The target is a transcriptional regulator from Blautia: MKDKRCGEKINQRRKEKGLKVEELADLCHIRPGYMRQILSGNVPSLSVLVNICRVLNITTDYIFEITDEGGKDEQIISRINKLTPKQKDLLLHLLDSFNEFDQGDI

The starting antibody Fv, numbered sequentially along each chain, is: VH: QVQLVESGGGLVKPGGSLRLSCAASGFTFSSVSMNWVRQAPGKGLEWVGRIYTKADDYTTDHAAPVKGRFAISRDDSENTLYLQMNSLKTEDTAVYYCTTLLLTGSSNAFSYSFVWGQGTMVTVSS VL: DIQMTQSPSSLSASVGDRVTITCRAGQSVYSGLNWYQQKPGKAPKLLIYAISNLQSGVPSRFSGSGSGTDFTLTISSLQREDFATYYCQQTLGPWSFGGGTKVEIK

A model of the two together, with the target as the first chain:
């Protein structure tokens, strides 16, 4: 599968971190050739993508351009990943309250 | 806790074979490449080879002195790395370590460490 | 394979001395240069990763510097527990190590 946006986002963050392609490949446990394919638009396997995101400190919504242009759902999901377990519990209670309001007019 | 434990070392005659194992625990073994490093008695560290993950087709690399004689494999379901050593020579006498890179530290900057086992001794002598 | 030339092969120093160990790569290794400490009968312990980054738990008297092909490990004030052998490592492609530097206390 090809997605040039994926490769471009990863490459942009790699450059911001000052990592050569070979260095990023080493940190992600893959050969440099495979990293170059990813940067040229080959979508990596999930396990490799997770390693890339950890090394570059980025999320999948950044890579696939899931932002405000993609709507409120994507923005909300992105922010959920930054919450503590207690904050997520509070969010779940809030969402339950919205479901109760849907029977009315919210 | 993160741990690597090598086993299978021992005494073997030149021309013989031996299989080393490296048992991993405390991290996702299937998502990291694994390396073998050896150290002859009183000598320095020498890289032996590496095996990548399934995502990279379990590709292997070997140092020139062992290429064609040693084979690296892994069993991700058993969290175990292997080193098959064939056609052993006296210069293969060493402590053999398994090791890998693991990401550590805070979310704002990547940091990493290398996890090492305690090593297993291989002696090749007549 | 990238040749790593480490010097000196051994040195003697007193507690409190400044100790400098050098490592030269046969070609650029970018930031793929690490330093290890090894005591007799033990596995190597990572001190410095990516040229100059101090590993967690390593005393601040250790520092790494250099670029491209020439790298230095410095111990600013040698302590009794620093009596060990030190190795540089390049991680670009097939790994290679320097020949080691044995630090003996006078």

All structures and binding outcomes described here are computed predictions, not measurements.

The first variant carries VH L101→D/L103→Q, and predicted binding is much weaker. In the starting design, VH L101 lies against target H29 and makes a backbone hydrogen bond to it, while VH L103 rests on target R54 and V55. With both leucines replaced by polar residues, the Fv cannot be placed reliably. Loss of nonpolar contact is a plausible cause, although the two mutations cannot be separated.

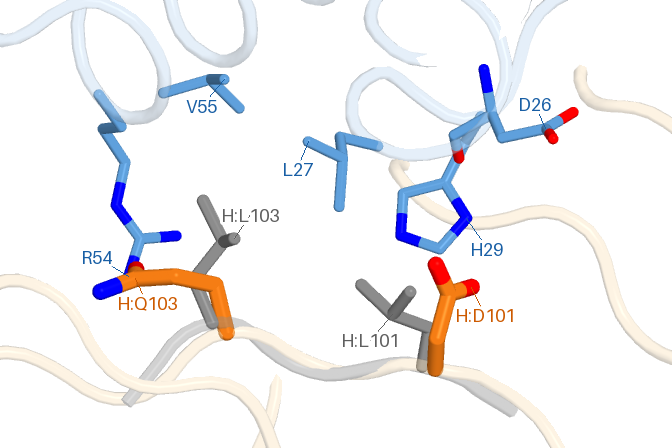
VH L101→D/L103→Q is overlaid on the earlier pose, with old side chains in gray, new ones in orange, and target D26, L27, H29, R54 and V55 in blue. Only one of the repeated predictions is pictured each time, with dashes for its possible hydrogen bonds; the discussion ignores those that don't recur across predictions.

With VH L101→I/S107→R, again made on the starting design, predicted affinity falls sharply. Isoleucine keeps the backbone hydrogen bond to target H29 but loses the packing against it, perhaps because it branches closer to the main chain. Arginine gives up the backbone hydrogen bond that serine makes to target N57. New contacts elsewhere, including a salt bridge from VH R50 to target D26, do not compensate.

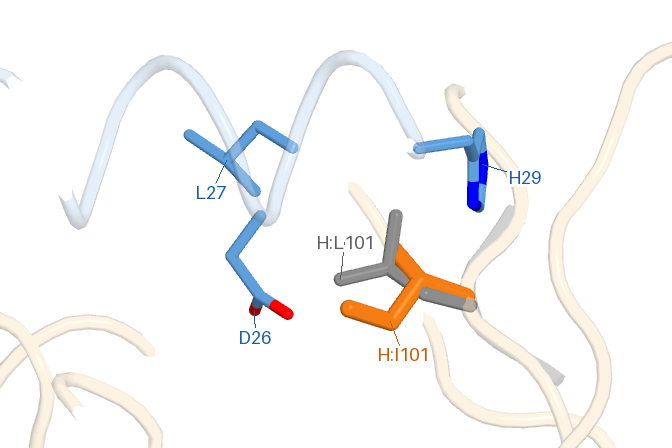
VH L101→I is shown with target D26, L27 and H29.

VH Y52→P is computed to be highly unfavorable. This CDR-H2 tyrosine lies across target H29, I30 and R31, and the variant has no dependable binding mode. Proline removes the broad aromatic surface and restricts the backbone, and either effect could be responsible.

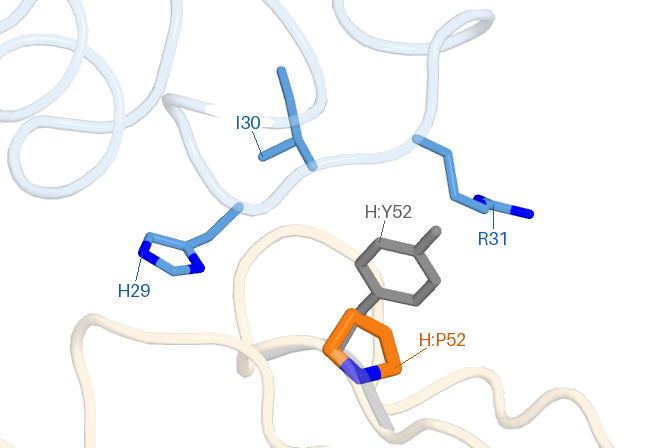
VH Y52→P is overlaid on the earlier pose beside target H29, I30 and R31.

The modelled interface deteriorates severely with VH S31→M/D56→F. Originally, VH S31 makes a backbone hydrogen bond to target N51, while VH D56 forms a salt bridge with target R31, hydrogen-bonds to its backbone and touches target Y34. The variant's position on the target is uncertain. Crowding by the larger side chains may contribute, but neither can be singled out.

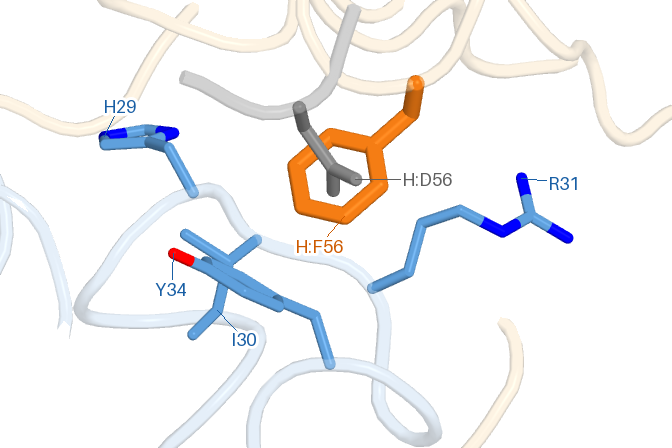
VH D56→F appears with target H29, I30, R31 and Y34.

For VH A55→V, predicted affinity rises. Alanine at this CDR-H2 position only grazes target Y34, S45, S47 and V48, whereas valine settles against Y34 and V48. Its extra methyl groups probably fill space beside these aromatic and aliphatic side chains. Although VL Y30 loses contact with target E23, the variant becomes the running best.

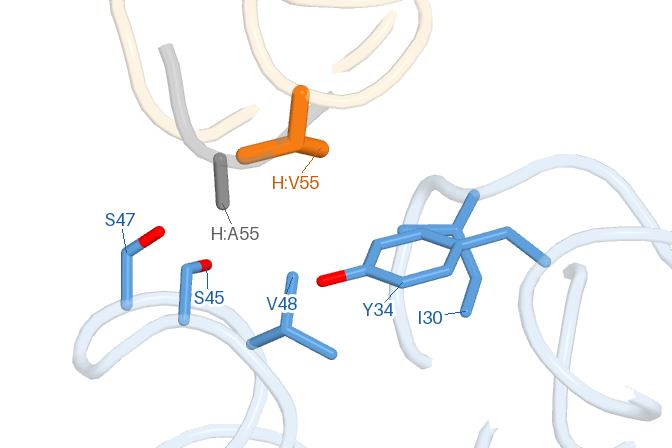
VH A55→V is drawn among target I30, Y34, S45, S47 and V48.

On this background, VH L101→I/Y112→W makes the modelled interaction much weaker. Both CDR-H3 positions still touch target L27, and the backbone hydrogen bond to target H29 survives. However, isoleucine again fails to pack against H29, and VH F110 loses contact with target V55. The recurrence suggests that leucine's shape matters, though isoleucine has only been tried alongside another mutation.

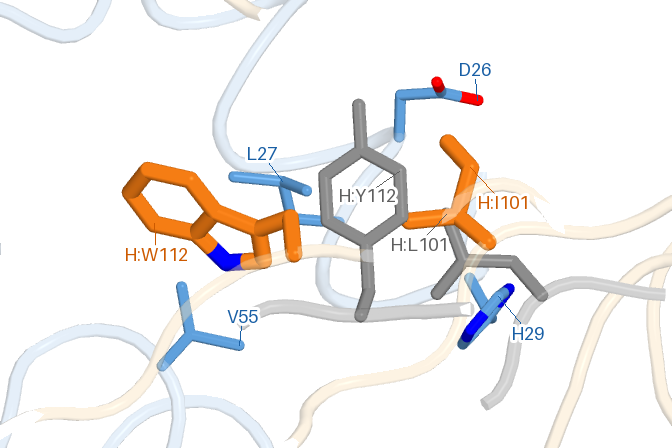
VH L101→I/Y112→W is shown with target D26, L27, H29 and V55.

Combining VH L101→E/VL Y30→F lowers predicted affinity greatly. In the running best, the leucine contacts target L27 and H29, and the tyrosine lies against target K20. The variant yields no trustworthy complex from which to read new contacts. Since phenylalanine removes only a hydroxyl, the cost of burying a charge at VH 101 seems the likelier cause, consistent with the earlier aspartate variant.

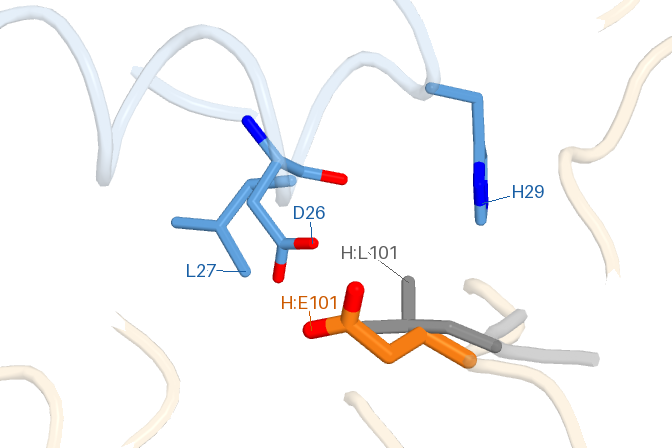
VH L101→E appears beside target D26, L27 and H29.

The next variant, VH S30→Y/V55→A, is computed to be favorable. Serine at this CDR-H1 position has no stable contact, but the longer tyrosine reaches target S47. Restoring alanine gives up valine's packing against target Y34 and V48, while VH S31 regains its backbone hydrogen bond to target N51 and VL Y30 again meets target E23. The tyrosine probably drives the gain, since alanine alone fares worse than valine. The new running best differs from the start only by VH S30→Y.

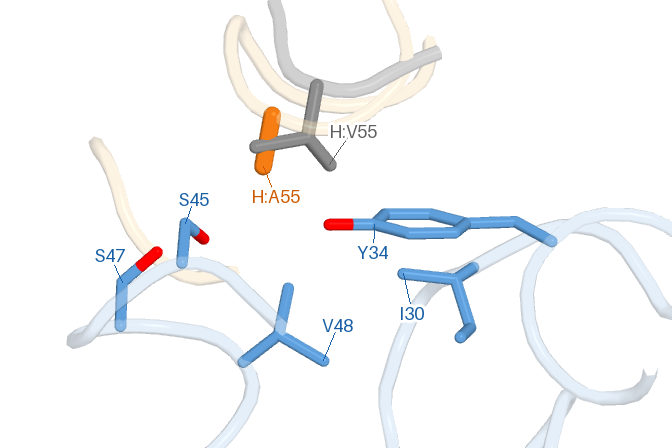
VH V55→A is shown with target I30, Y34, S45, S47 and V48.

After VH Y52→G/T100→S, predicted affinity falls steeply. In the running best, VH Y52 spans target H29, I30 and R31, while VH T100 in CDR-H3 only skims H29. The variant does not settle into a reliable position on the target. Glycine strips away the aromatic side chain, and the similar result with proline points to this loss as the likelier cause, although a contribution from the serine cannot be excluded.

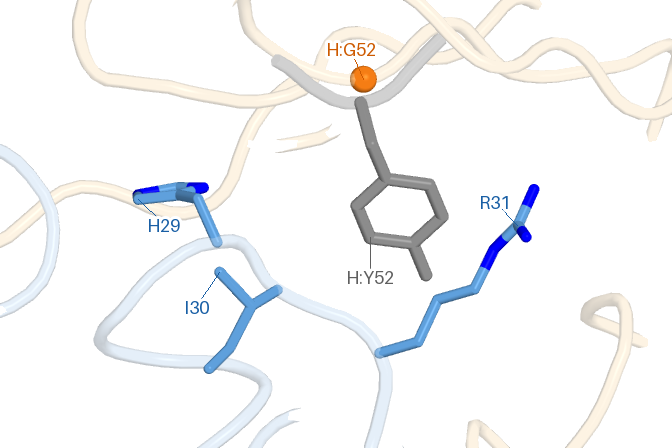
VH Y52→G appears with target H29, I30 and R31.

With VH S31→D/VL Y30→M, predicted binding is far weaker. Aspartate preserves the backbone hydrogen bond to target N51, and methionine, like tyrosine, touches target K20 and E23. Elsewhere, VH L101 gains contact with target L27, and VH L103 loses a backbone hydrogen bond to target R54. These modest shifts do not readily explain so large a decline.

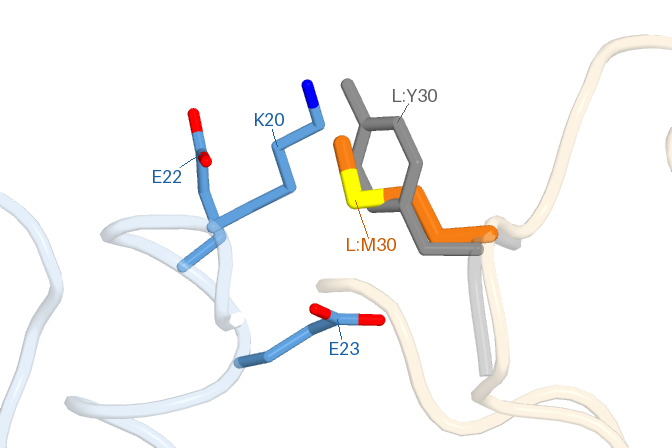
VL Y30→M is drawn beside target K20, E22 and E23.

In the variant carrying VH S31→R/VL L92→F, the modelled interface deteriorates markedly. Arginine also retains the backbone hydrogen bond to target N51. Phenylalanine keeps leucine's contact with target E22 and extends to target E23, which VL Y30 no longer touches. The two rings may compete for space, or VH 31 may tolerate a larger, charged residue poorly; the contacts do not decide the matter.

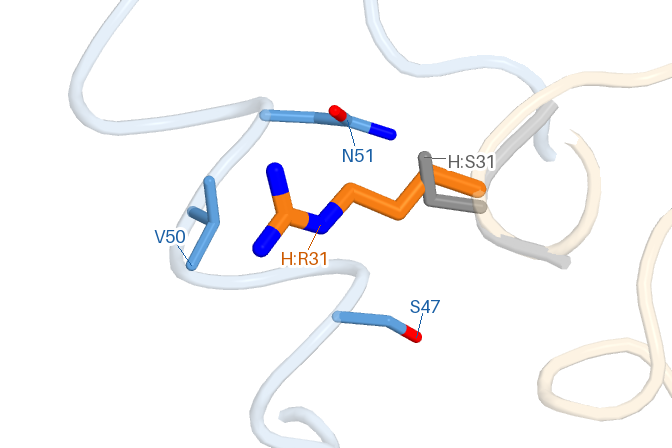
VH S31→R appears with target S47, V50 and N51.

VH N108→D leaves predicted affinity essentially unchanged. Asparagine only brushes target N57, and aspartate is similarly peripheral to target K17 and N57. The added charge presumably sits too loosely near the lysine to form a useful salt bridge, and the mutation is not retained.

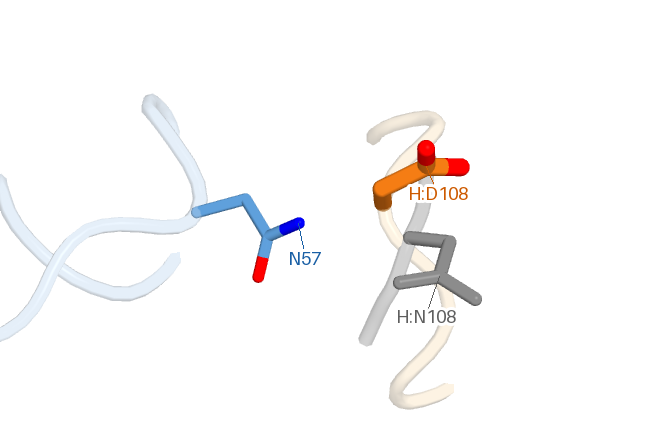
VH N108→D is drawn beside target N57.

With VH D56→V, the modelled interaction is about as strong as before. Valine loses aspartate's salt bridge and hydrogen bond to target R31 and rests against target I30 and Y34. The arginine finds other partners, forming hydrogen bonds with VH T59 and T60 and a salt bridge with VH D61. This exchange may explain the neutral result, and it suggests that losing the charge does not by itself account for the earlier variant containing VH D56→F. The running best keeps aspartate.

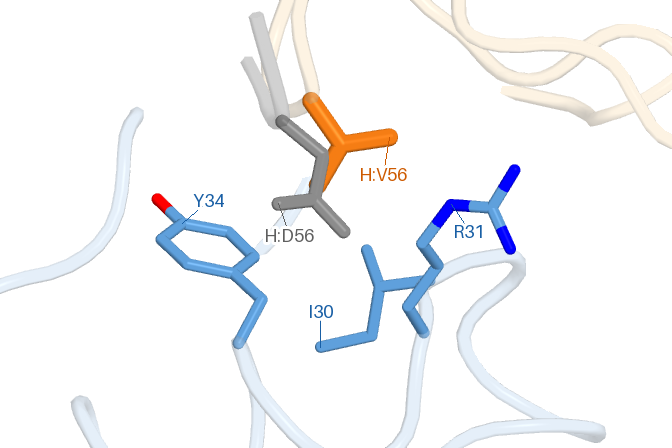
VH D56→V is shown with target I30, R31 and Y34.

When VL T91→H is introduced, predicted binding is stronger. Threonine at this CDR-L3 position scarcely reaches target D26, whereas histidine hydrogen-bonds to it. The longer side chain plausibly brings a donor within range of the carboxylate. VL L92 also comes to lie against target D26, and VH L101 against target L27. The mutation is carried forward.

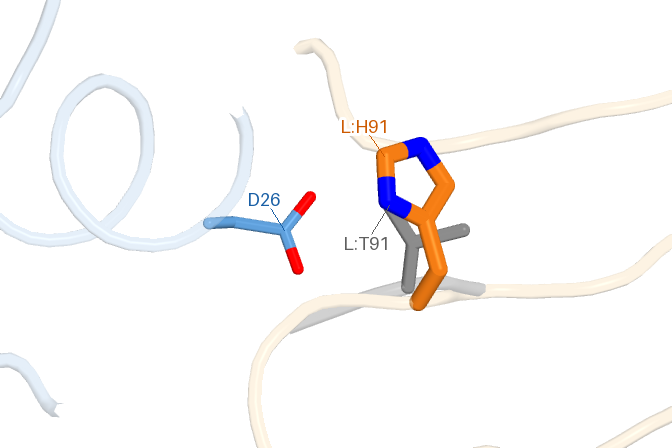
VL T91→H is drawn beside target D26.

VH F110→Y makes no appreciable difference to predicted affinity. Phenylalanine contacts target L27 and V55, while tyrosine keeps only V55. The added hydroxyl gains no evident partner on this nonpolar patch, and the running best stands.

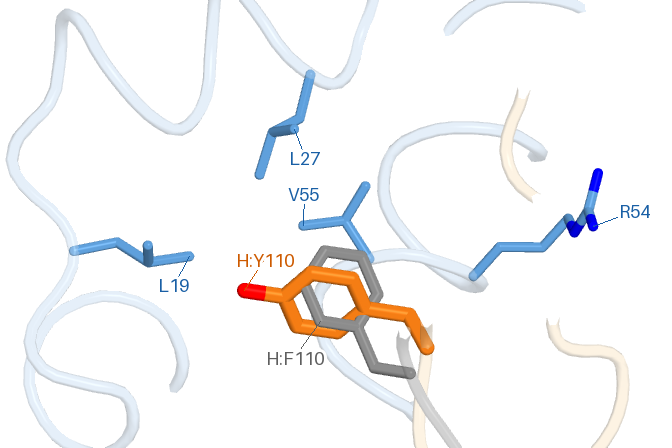
VH F110→Y appears with target L19, L27, R54 and V55.

The best design overall carries VH S30→Y/VL T91→H. Its interface is modelled with confidence, and its predicted binding is much stronger than that of the start.

Its sequence is: VH: QVQLVESGGGLVKPGGSLRLSCAASGFTFYSVSMNWVRQAPGKGLEWVGRIYTKADDYTTDHAAPVKGRFAISRDDSENTLYLQMNSLKTEDTAVYYCTTLLLTGSSNAFSYSFVWGQGTMVTVSS VL: DIQMTQSPSSLSASVGDRVTITCRAGQSVYSGLNWYQQKPGKAPKLLIYAISNLQSGVPSRFSGSGSGTDFTLTISSLQREDFATYYCQQHLGPWSFGGGTKVEIK

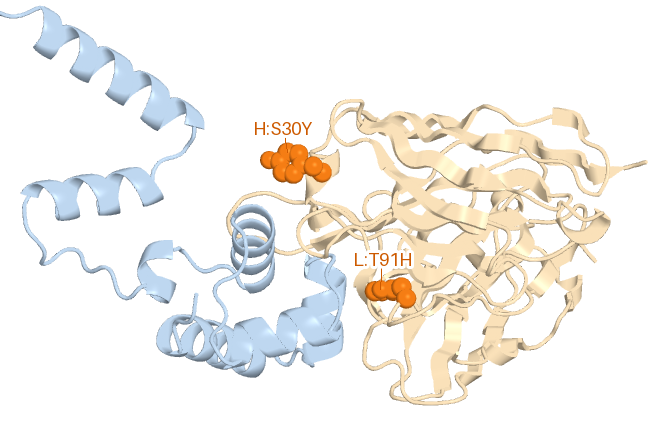
The whole complex shows the target in pale blue, the Fv in pale orange, and the side chains introduced by VH S30→Y/VL T91→H as orange spheres.

The predictions favor a binder that fits closely around target L27 to R31. This means an aromatic side chain at VH 52, leucine at VH 101 against target L27 and H29, and hydrogen bonds from VH S33 to H29. VH L103, F110 and Y112 extend the nonpolar cover over target L27 and V55, with tyrosine tolerated at VH 110. On the acidic part of the site, the models favor hydrogen-bond donors: VL H91 for target D26 and VL S31 for target E23. Target R31 pairs with VH D56, although valine is tolerated there when neighboring residues take over that role.

At the edge of the site, the predictions favor tyrosine at VH 30, even though its contact with target S47 is not a steady feature of the final model. Valine at VH 55 helps separately, but the two are untested together. The changes to avoid are proline at VH 52 and, less certainly because they occur only in paired mutations, glycine there, acidic residues or isoleucine at VH 101, larger or charged residues at VH 31, and replacement of VL Y30.